# Reading a nanobody interface with a thioredoxin-like fold protein

The target, a thioredoxin-like fold domain-containing protein or one domain of it: MTKQNIKVLGSGCATCETLYNKVLAVAKEIEPTTEVEYSTDISKIVELGAMSSPVFAINDKIITAGRIPDDEEIKTAILENSKI

The starting nanobody: QVQLVESGGGLVQAEGSLRLSCLVSGDFSDFLFMGWYRQAPGKQREFVARILKSGKTIYADSVRGRFTISKDNSKKTLYLQMGSLQPEDTAVYYCRLFLKGNYWGQGTQVTVSS

Modelled complex:
Amino acid sequence: MTKQNIKVLGSGCATCETLYNKVLAVAKEIEPTTEVEYSTDISKIVELGAMSSPVFAINDKIITAGRIPDDEEIKTAILENSKI
Amino acid sequence: QVQLVESGGGLVQAEGSLRLSCLVSGDFSDFLFMGWYRQAPGKQREFVARILKSGKTIYADSVRGRFTISKDNSKKTLYLQMGSLQPEDTAVYYCRLFLKGNYWGQGTQVTVSS
């Protein structure tokens, strides 16, 4: 089984929590057992090469940085970049 | 209501080929994606291939270049063409349709002998 890592990185602000909750809801619609990592470790943002927060990433690929995508954008990203 | 029926599984020698079919009953014009998953004995079910409404295809790394997902809308059938089969591909293969929820077939056994 290929391990799938869907994550949201940010400072812990309301915008970051909003993104996390949207990503989790969409991911669980596709696969109810899906987990989404939420981290406020700034070094992870730098390690991915992102210049802004919050960051939405799948398997270490930056999907968005510095904005909250809508539900359809999140859904498309998950279906194209993850194996759930 | 939507129902999925897989067929085409069986016993095949290593390096052989099989084509799996998944016949869809009911209206699925609003599907988000269709796909194939597999479950080997003692393992968790894993993703194999997916085709999106746009026609884009996504493959697990372990099958890329060997398997091809496709669909025939006139026959309401999803296909998985499997080539260069190895014993590690032995599993029950499941068809999946995501519409307003998940629909799964009952599975078809693929066994690859060495």

The site combines the target's helical residues Glu29, Ile30, Glu72, Lys75, Ile78, Leu79 and Glu80 with its loop residues Met1, Glu31, Ser82, Lys83 and Ile84. Nothing here is measured: every structure and every effect on binding is a prediction.

Each variant makes one swap in the parent sequence, the best design so far. Numbering runs sequentially along each chain, without an antibody scheme, and residues belong to the nanobody unless marked as the target's.

## The CDR1 and CDR3 loops

Should we expect Asp30Asn to boost binding? No, expect essentially no change. Neither side chain keeps steady contact with the target from this CDR1 position, so removing the charge probably has little to act on.

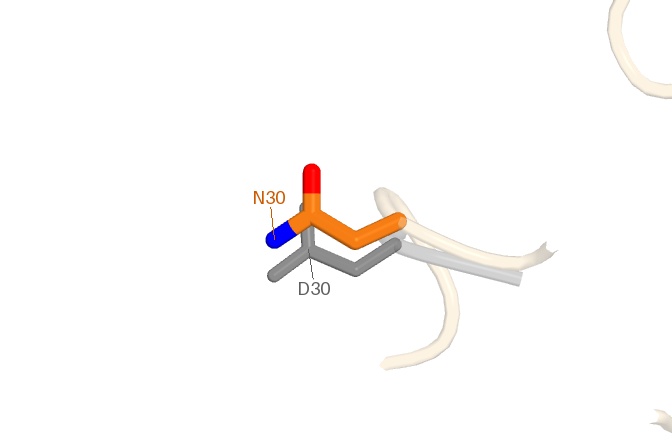
Asp30Asn, with the old side chain in gray and the new in orange; target residues, blue in these close-ups, are too distant to appear here. Each close-up shows one of several predicted models, with close polar atoms joined by dashes; a bond that most other predictions lack is treated as absent in the text.

Is the Phe33Leu variant a poorer binder than the parent sequence? Yes, it is predicted to be poorer. Phe33 in CDR1 rests against target Ile30 and Leu79, whereas leucine reaches only the latter. Leu32 and Arg50 also lose their packing against target Leu79, although Asn102 gains a hydrogen bond to the backbone of target Ile30. The smaller side chain seems to leave this hydrophobic patch less well covered.

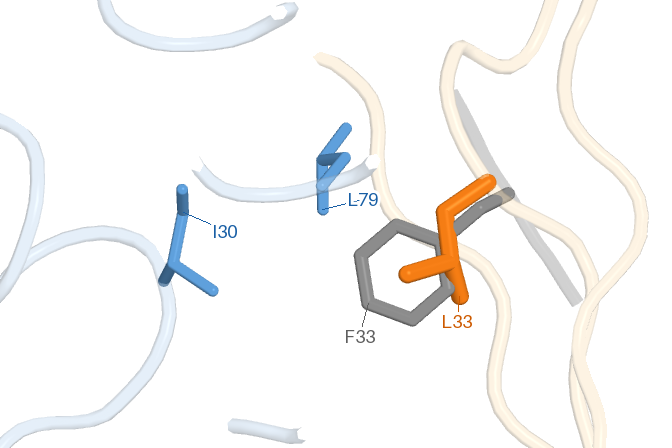
Phe33Leu beside target Ile30 and Leu79.

Where does the Phe98Arg variant land relative to the parent sequence? Below it in predicted binding. Phe98 in CDR3 lies against target Glu29. Arginine could in principle pair with that acid, but the model finds no reliable placement for it, so we can only guess that the ring's packing is missed.

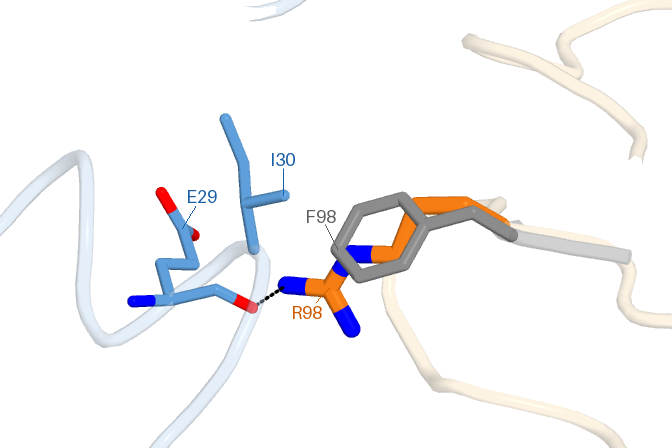
Phe98Arg beside target Glu29 and Ile30.

Should we expect Leu32Asp to boost binding? Yes, a boost is predicted. Leu32 in CDR1 touches target Lys75 and Leu79. Aspartate gives up the leucine contact but stays against the lysine and forms a salt bridge with it. That pairing plausibly outweighs the nearby negative charge of target Glu72 and the loss of Arg45's salt bridge to target Glu31. Asp32 joins the parent sequence.

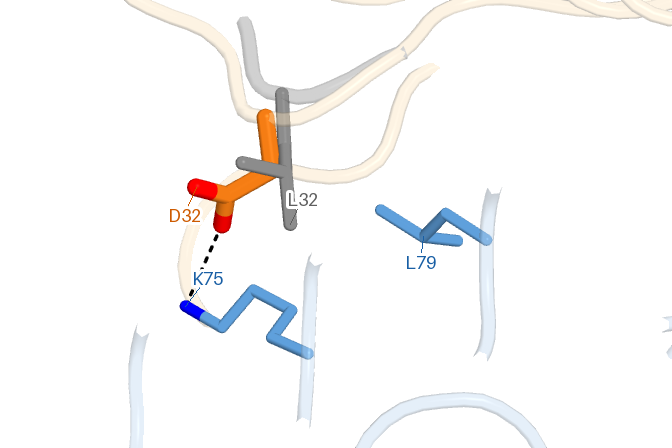
Leu32Asp beside target Lys75 and Leu79.

## Around the target's C-terminal end

Is the Arg50Trp variant a poorer binder than this parent sequence? Yes, it is predicted to be far poorer. Arg50 in CDR2 hydrogen-bonds to the backbone of target Leu79, Ser82 and Ile84 while leaning on that same leucine. With tryptophan, no dependable bound arrangement emerges. A rigid ring probably cannot reproduce arginine's reach and spread of hydrogen-bond donors.

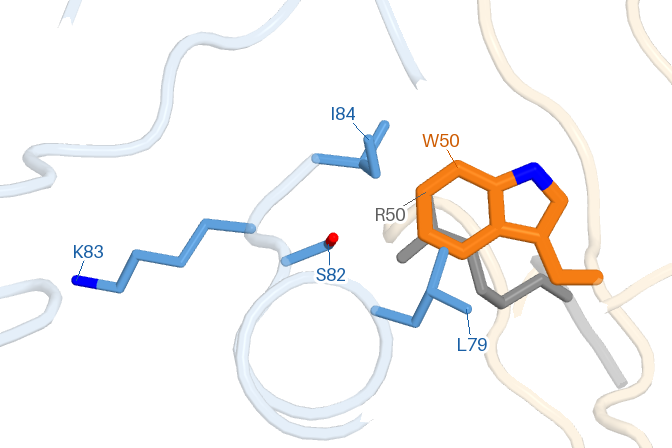
Arg50Trp with target Leu79, Ser82, Lys83 and Ile84.

Where does the Arg50Tyr variant land relative to the parent sequence? Far below it, by prediction. Its position on the target is uncertain, and tyrosine's hydroxyl is presumably a poor substitute for the guanidinium group that holds the target's backbone.

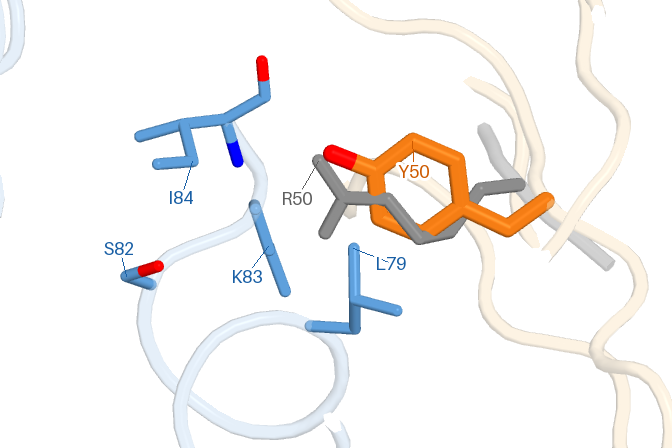
Arg50Tyr with target Leu79, Ser82, Lys83 and Ile84.

Should we expect Ile58Tyr to boost binding? No, expect a decline. Ile58 in CDR2 sits against target Glu80 and Lys83. Tyrosine keeps the glutamate contact and adds a hydrogen bond to it, but leaves the lysine, while Leu52 and Lys56 stop packing against target Glu80. The larger ring may gain its bond at its neighbours' expense.

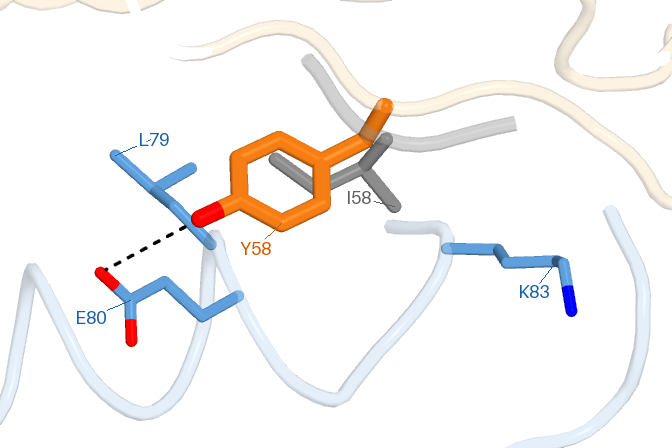
Ile58Tyr with target Leu79, Glu80 and Lys83.

Is the Arg50Glu variant a poorer binder than the parent sequence? Yes, far poorer in the prediction, which settles on no trustworthy geometry. Arginine donates hydrogen bonds to backbone carbonyls. A negatively charged glutamate cannot, and may instead repel those oxygens.

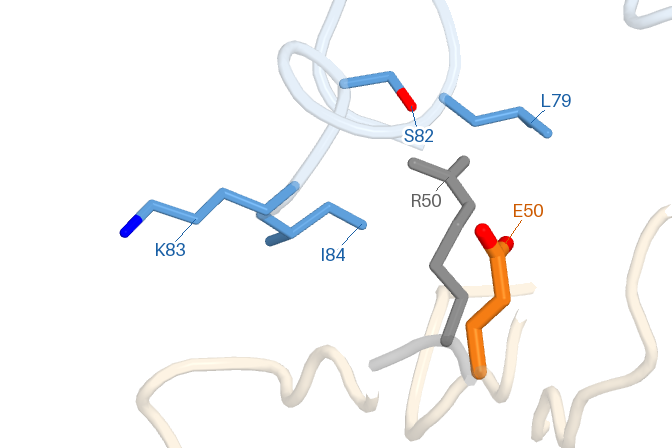
Arg50Glu with target Leu79, Ser82, Lys83 and Ile84.

Where does the Arg96Tyr variant land relative to the parent sequence? Far below it in computed binding. Arg96 in CDR3 hydrogen-bonds to the backbone of target Ile30, a residue that tyrosine only grazes. This suggests another place where a long, flexible donor anchors the nanobody to the target's main chain.

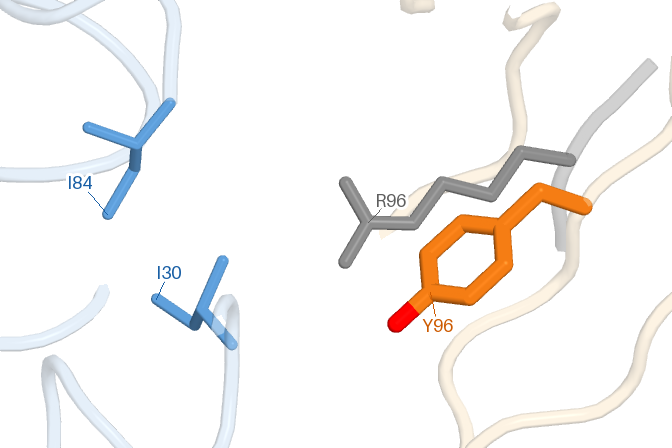
Arg96Tyr with target Ile30 and Ile84.

Should we expect Arg50Gly to boost binding? No, expect a steep decline. Glycine removes the side chain that bonds to the target's backbone, and the variant cannot be placed with confidence. Since glycine crowds nothing, excess bulk alone is unlikely to explain the losses at this position.

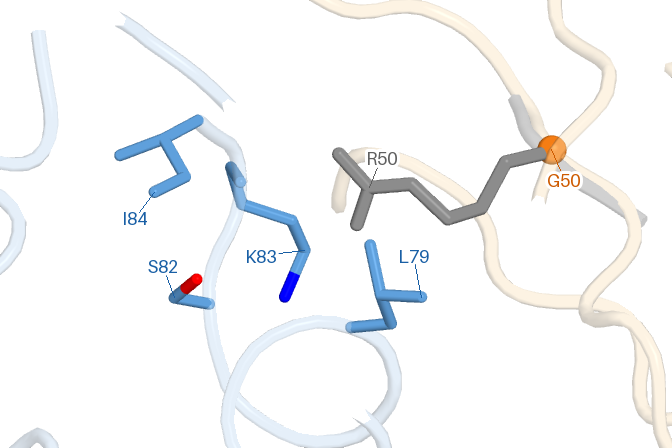
Arg50Gly, laid onto the parent's pose, with target Leu79, Ser82, Lys83 and Ile84.

## The surface around target Leu79 and Glu80

Is the Phe33Leu variant a poorer binder than the parent sequence, now that both carry Asp32? No, it is predicted to be about equivalent. In this parent, Phe33 packs only against target Leu79, which leucine merely brushes. Tyr37 gains packing against target Ile84 and Phe98 against target Leu79. Meanwhile, Asp32 loses its packing and salt bridge with target Lys75 but escapes the like charge of target Glu72.

These shifts may cancel, and unlike before, the ring has no packing against target Ile30 to lose. A swap's effect can depend on its background. The parent keeps Phe33.

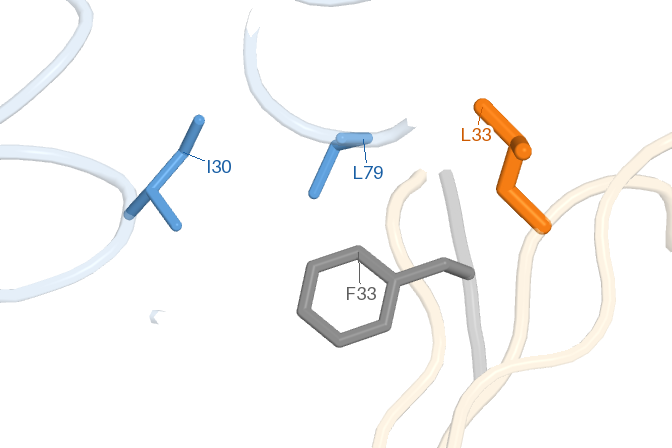
Phe33Leu with target Ile30 and Leu79.

Where does the Leu52Arg variant land relative to the parent sequence? Below it, according to the prediction. Leu52 in CDR2 nestles against target Leu79 and Glu80. Arginine keeps the leucine contact and exchanges packing on the glutamate for a salt bridge, while Ile58 also loses its packing there. An exposed ion pair competes with water, and here it seems worth less than the close fit it replaces.

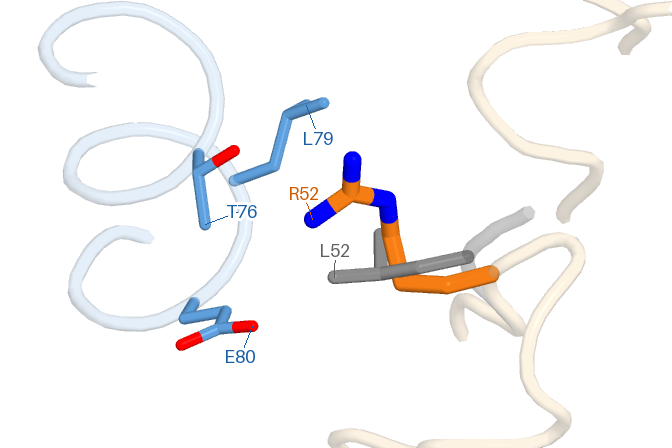
Leu52Arg with target Thr76, Leu79 and Glu80.

Should we expect Tyr59His to boost binding? No, expect about the same binding. Tyr59 in CDR2 only skims target Lys83, and histidine makes no lasting contact. Leu52's packing against target Glu80 disappears too, so losing that contact is apparently not always costly.

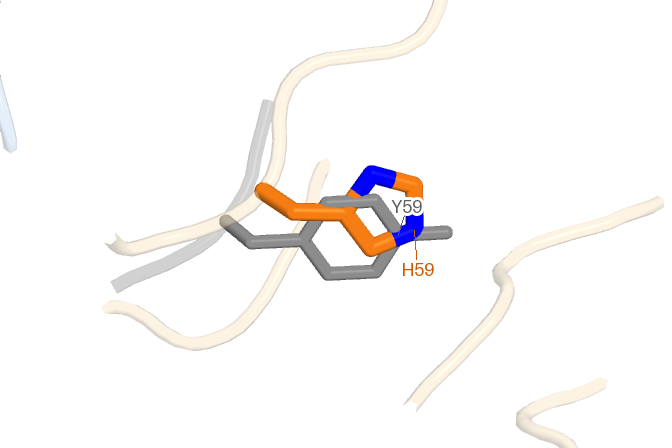
Tyr59His, with no target residue near enough to draw.

Is the Arg50Ser variant a poorer binder than the parent sequence? Yes, it is modelled as far poorer, with no well-defined bound position. Serine can donate a hydrogen bond, but is probably too short to span the backbone of target Leu79, Ser82 and Ile84 as arginine does.

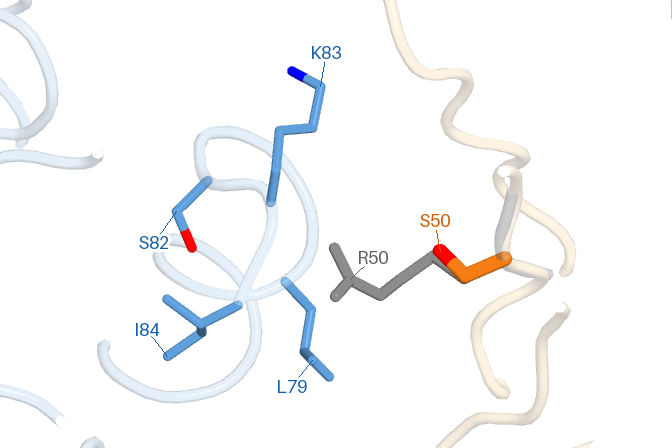
Arg50Ser, laid onto the parent's pose, with target Leu79, Ser82, Lys83 and Ile84.

## The CDR3 and CDR2 loops

Where does the Leu99Ser variant land relative to the parent sequence? Above it in predicted binding. Neither residue at this CDR3 position holds a steady contact with the target, so direct contacts do not explain the gain. In the framework, Tyr37 gains packing against target Ile84 and Arg45 recovers its salt bridge with target Glu31, perhaps through a small change in how the nanobody sits. Ser99 joins Asp32 in the parent sequence.

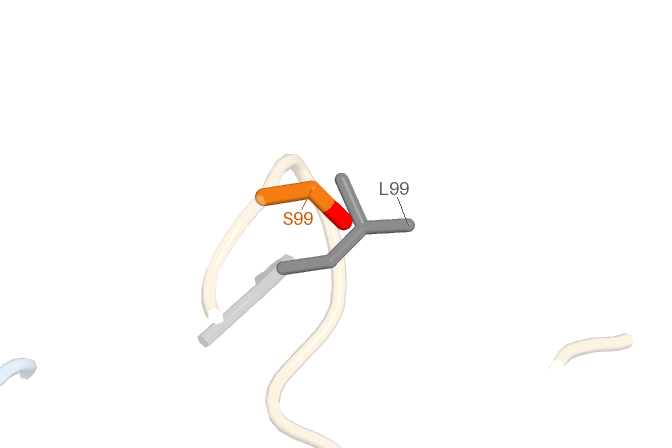
Leu99Ser, with no target residue near enough to draw.

Should we expect Ile58Gln to boost binding? No, expect a decline. Isoleucine's packing against target Glu80 gives way to hydrogen bonds with the backbone of target Leu79 and Glu80. The backbone of Tyr59 gains a hydrogen bond to target Lys83, but Lys56 stops packing against target Glu80. As with tyrosine here, new polar bonds seem not to repay the lost packing.

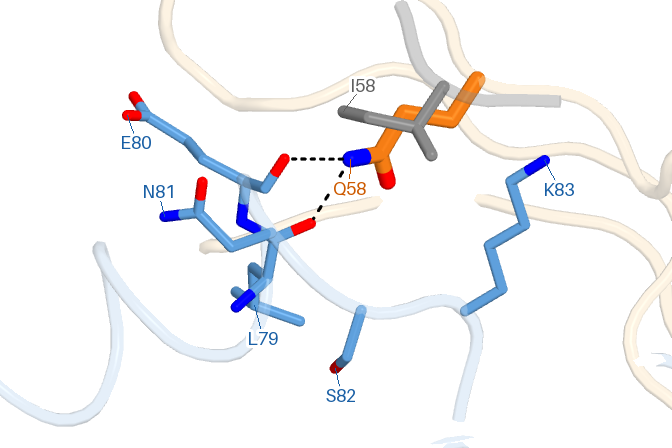
Ile58Gln with target Leu79, Glu80, Asn81, Ser82 and Lys83.

Is the Leu52Gly variant a poorer binder than the parent sequence? Yes, it is expected to be far poorer. Leucine's contacts with target Leu79 and Glu80 vanish, although Phe47 gains packing against target Ile84 and Ile58 against target Lys83. Glycine probably leaves a gap that arginine at least partly fills, and it may also loosen the loop.

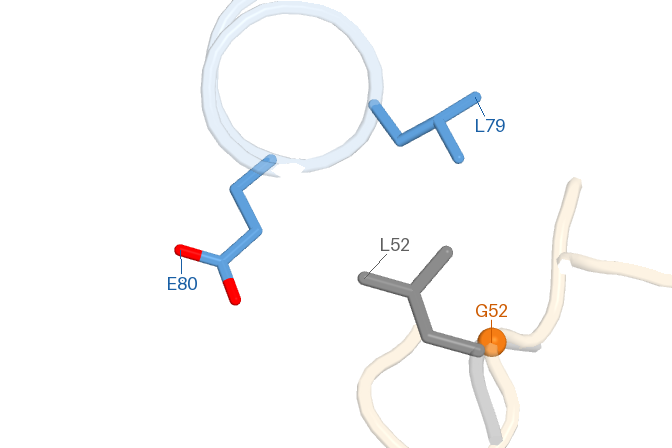
Leu52Gly with target Leu79 and Glu80.

## The whole interface

The best design carries Leu32Asp and Leu99Ser. It is predicted to bind far better than the starting nanobody, and its interface is modelled with confidence.

Its sequence: QVQLVESGGGLVQAEGSLRLSCLVSGDFSDFDFMGWYRQAPGKQREFVARILKSGKTIYADSVRGRFTISKDNSKKTLYLQMGSLQPEDTAVYYCRLFSKGNYWGQGTQVTVSS

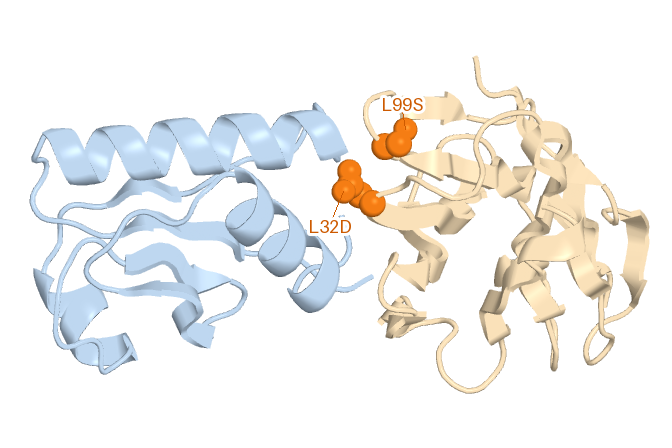
The final complex, with the target in pale blue, the nanobody in pale orange and the side chains from Leu32Asp and Leu99Ser as orange spheres.

What, then, does this target want from a binder? The predictions favor long hydrogen-bond donors directed at its backbone: Arg50 for target Leu79, Ser82 and Ile84, and Arg96 for target Ile30. Around these anchors they favor nonpolar packing, with Leu52 over target Leu79 and Glu80, Ile58 against target Glu80, and Phe98 against target Glu29 and Ile30. Phenylalanine is the safer choice at position 33, since leucine matches it only in the Asp32 background.

The predictions also favor aspartate at position 32, facing target Lys75, and serine over leucine at position 99, apparently for indirect reasons. The final model has salt bridges from Arg45, Lys56 and Asp61 to target Glu31, Glu80 and Lys83 respectively, though no swap tests them directly and Arg64 puts a like charge near that lysine.

They disfavor aromatic, acidic or small residues at position 50, tyrosine at 96, arginine at 98 and glycine at 52. At positions 52 and 58, they also argue against trading snug aliphatic packing for an extra salt bridge or hydrogen bond.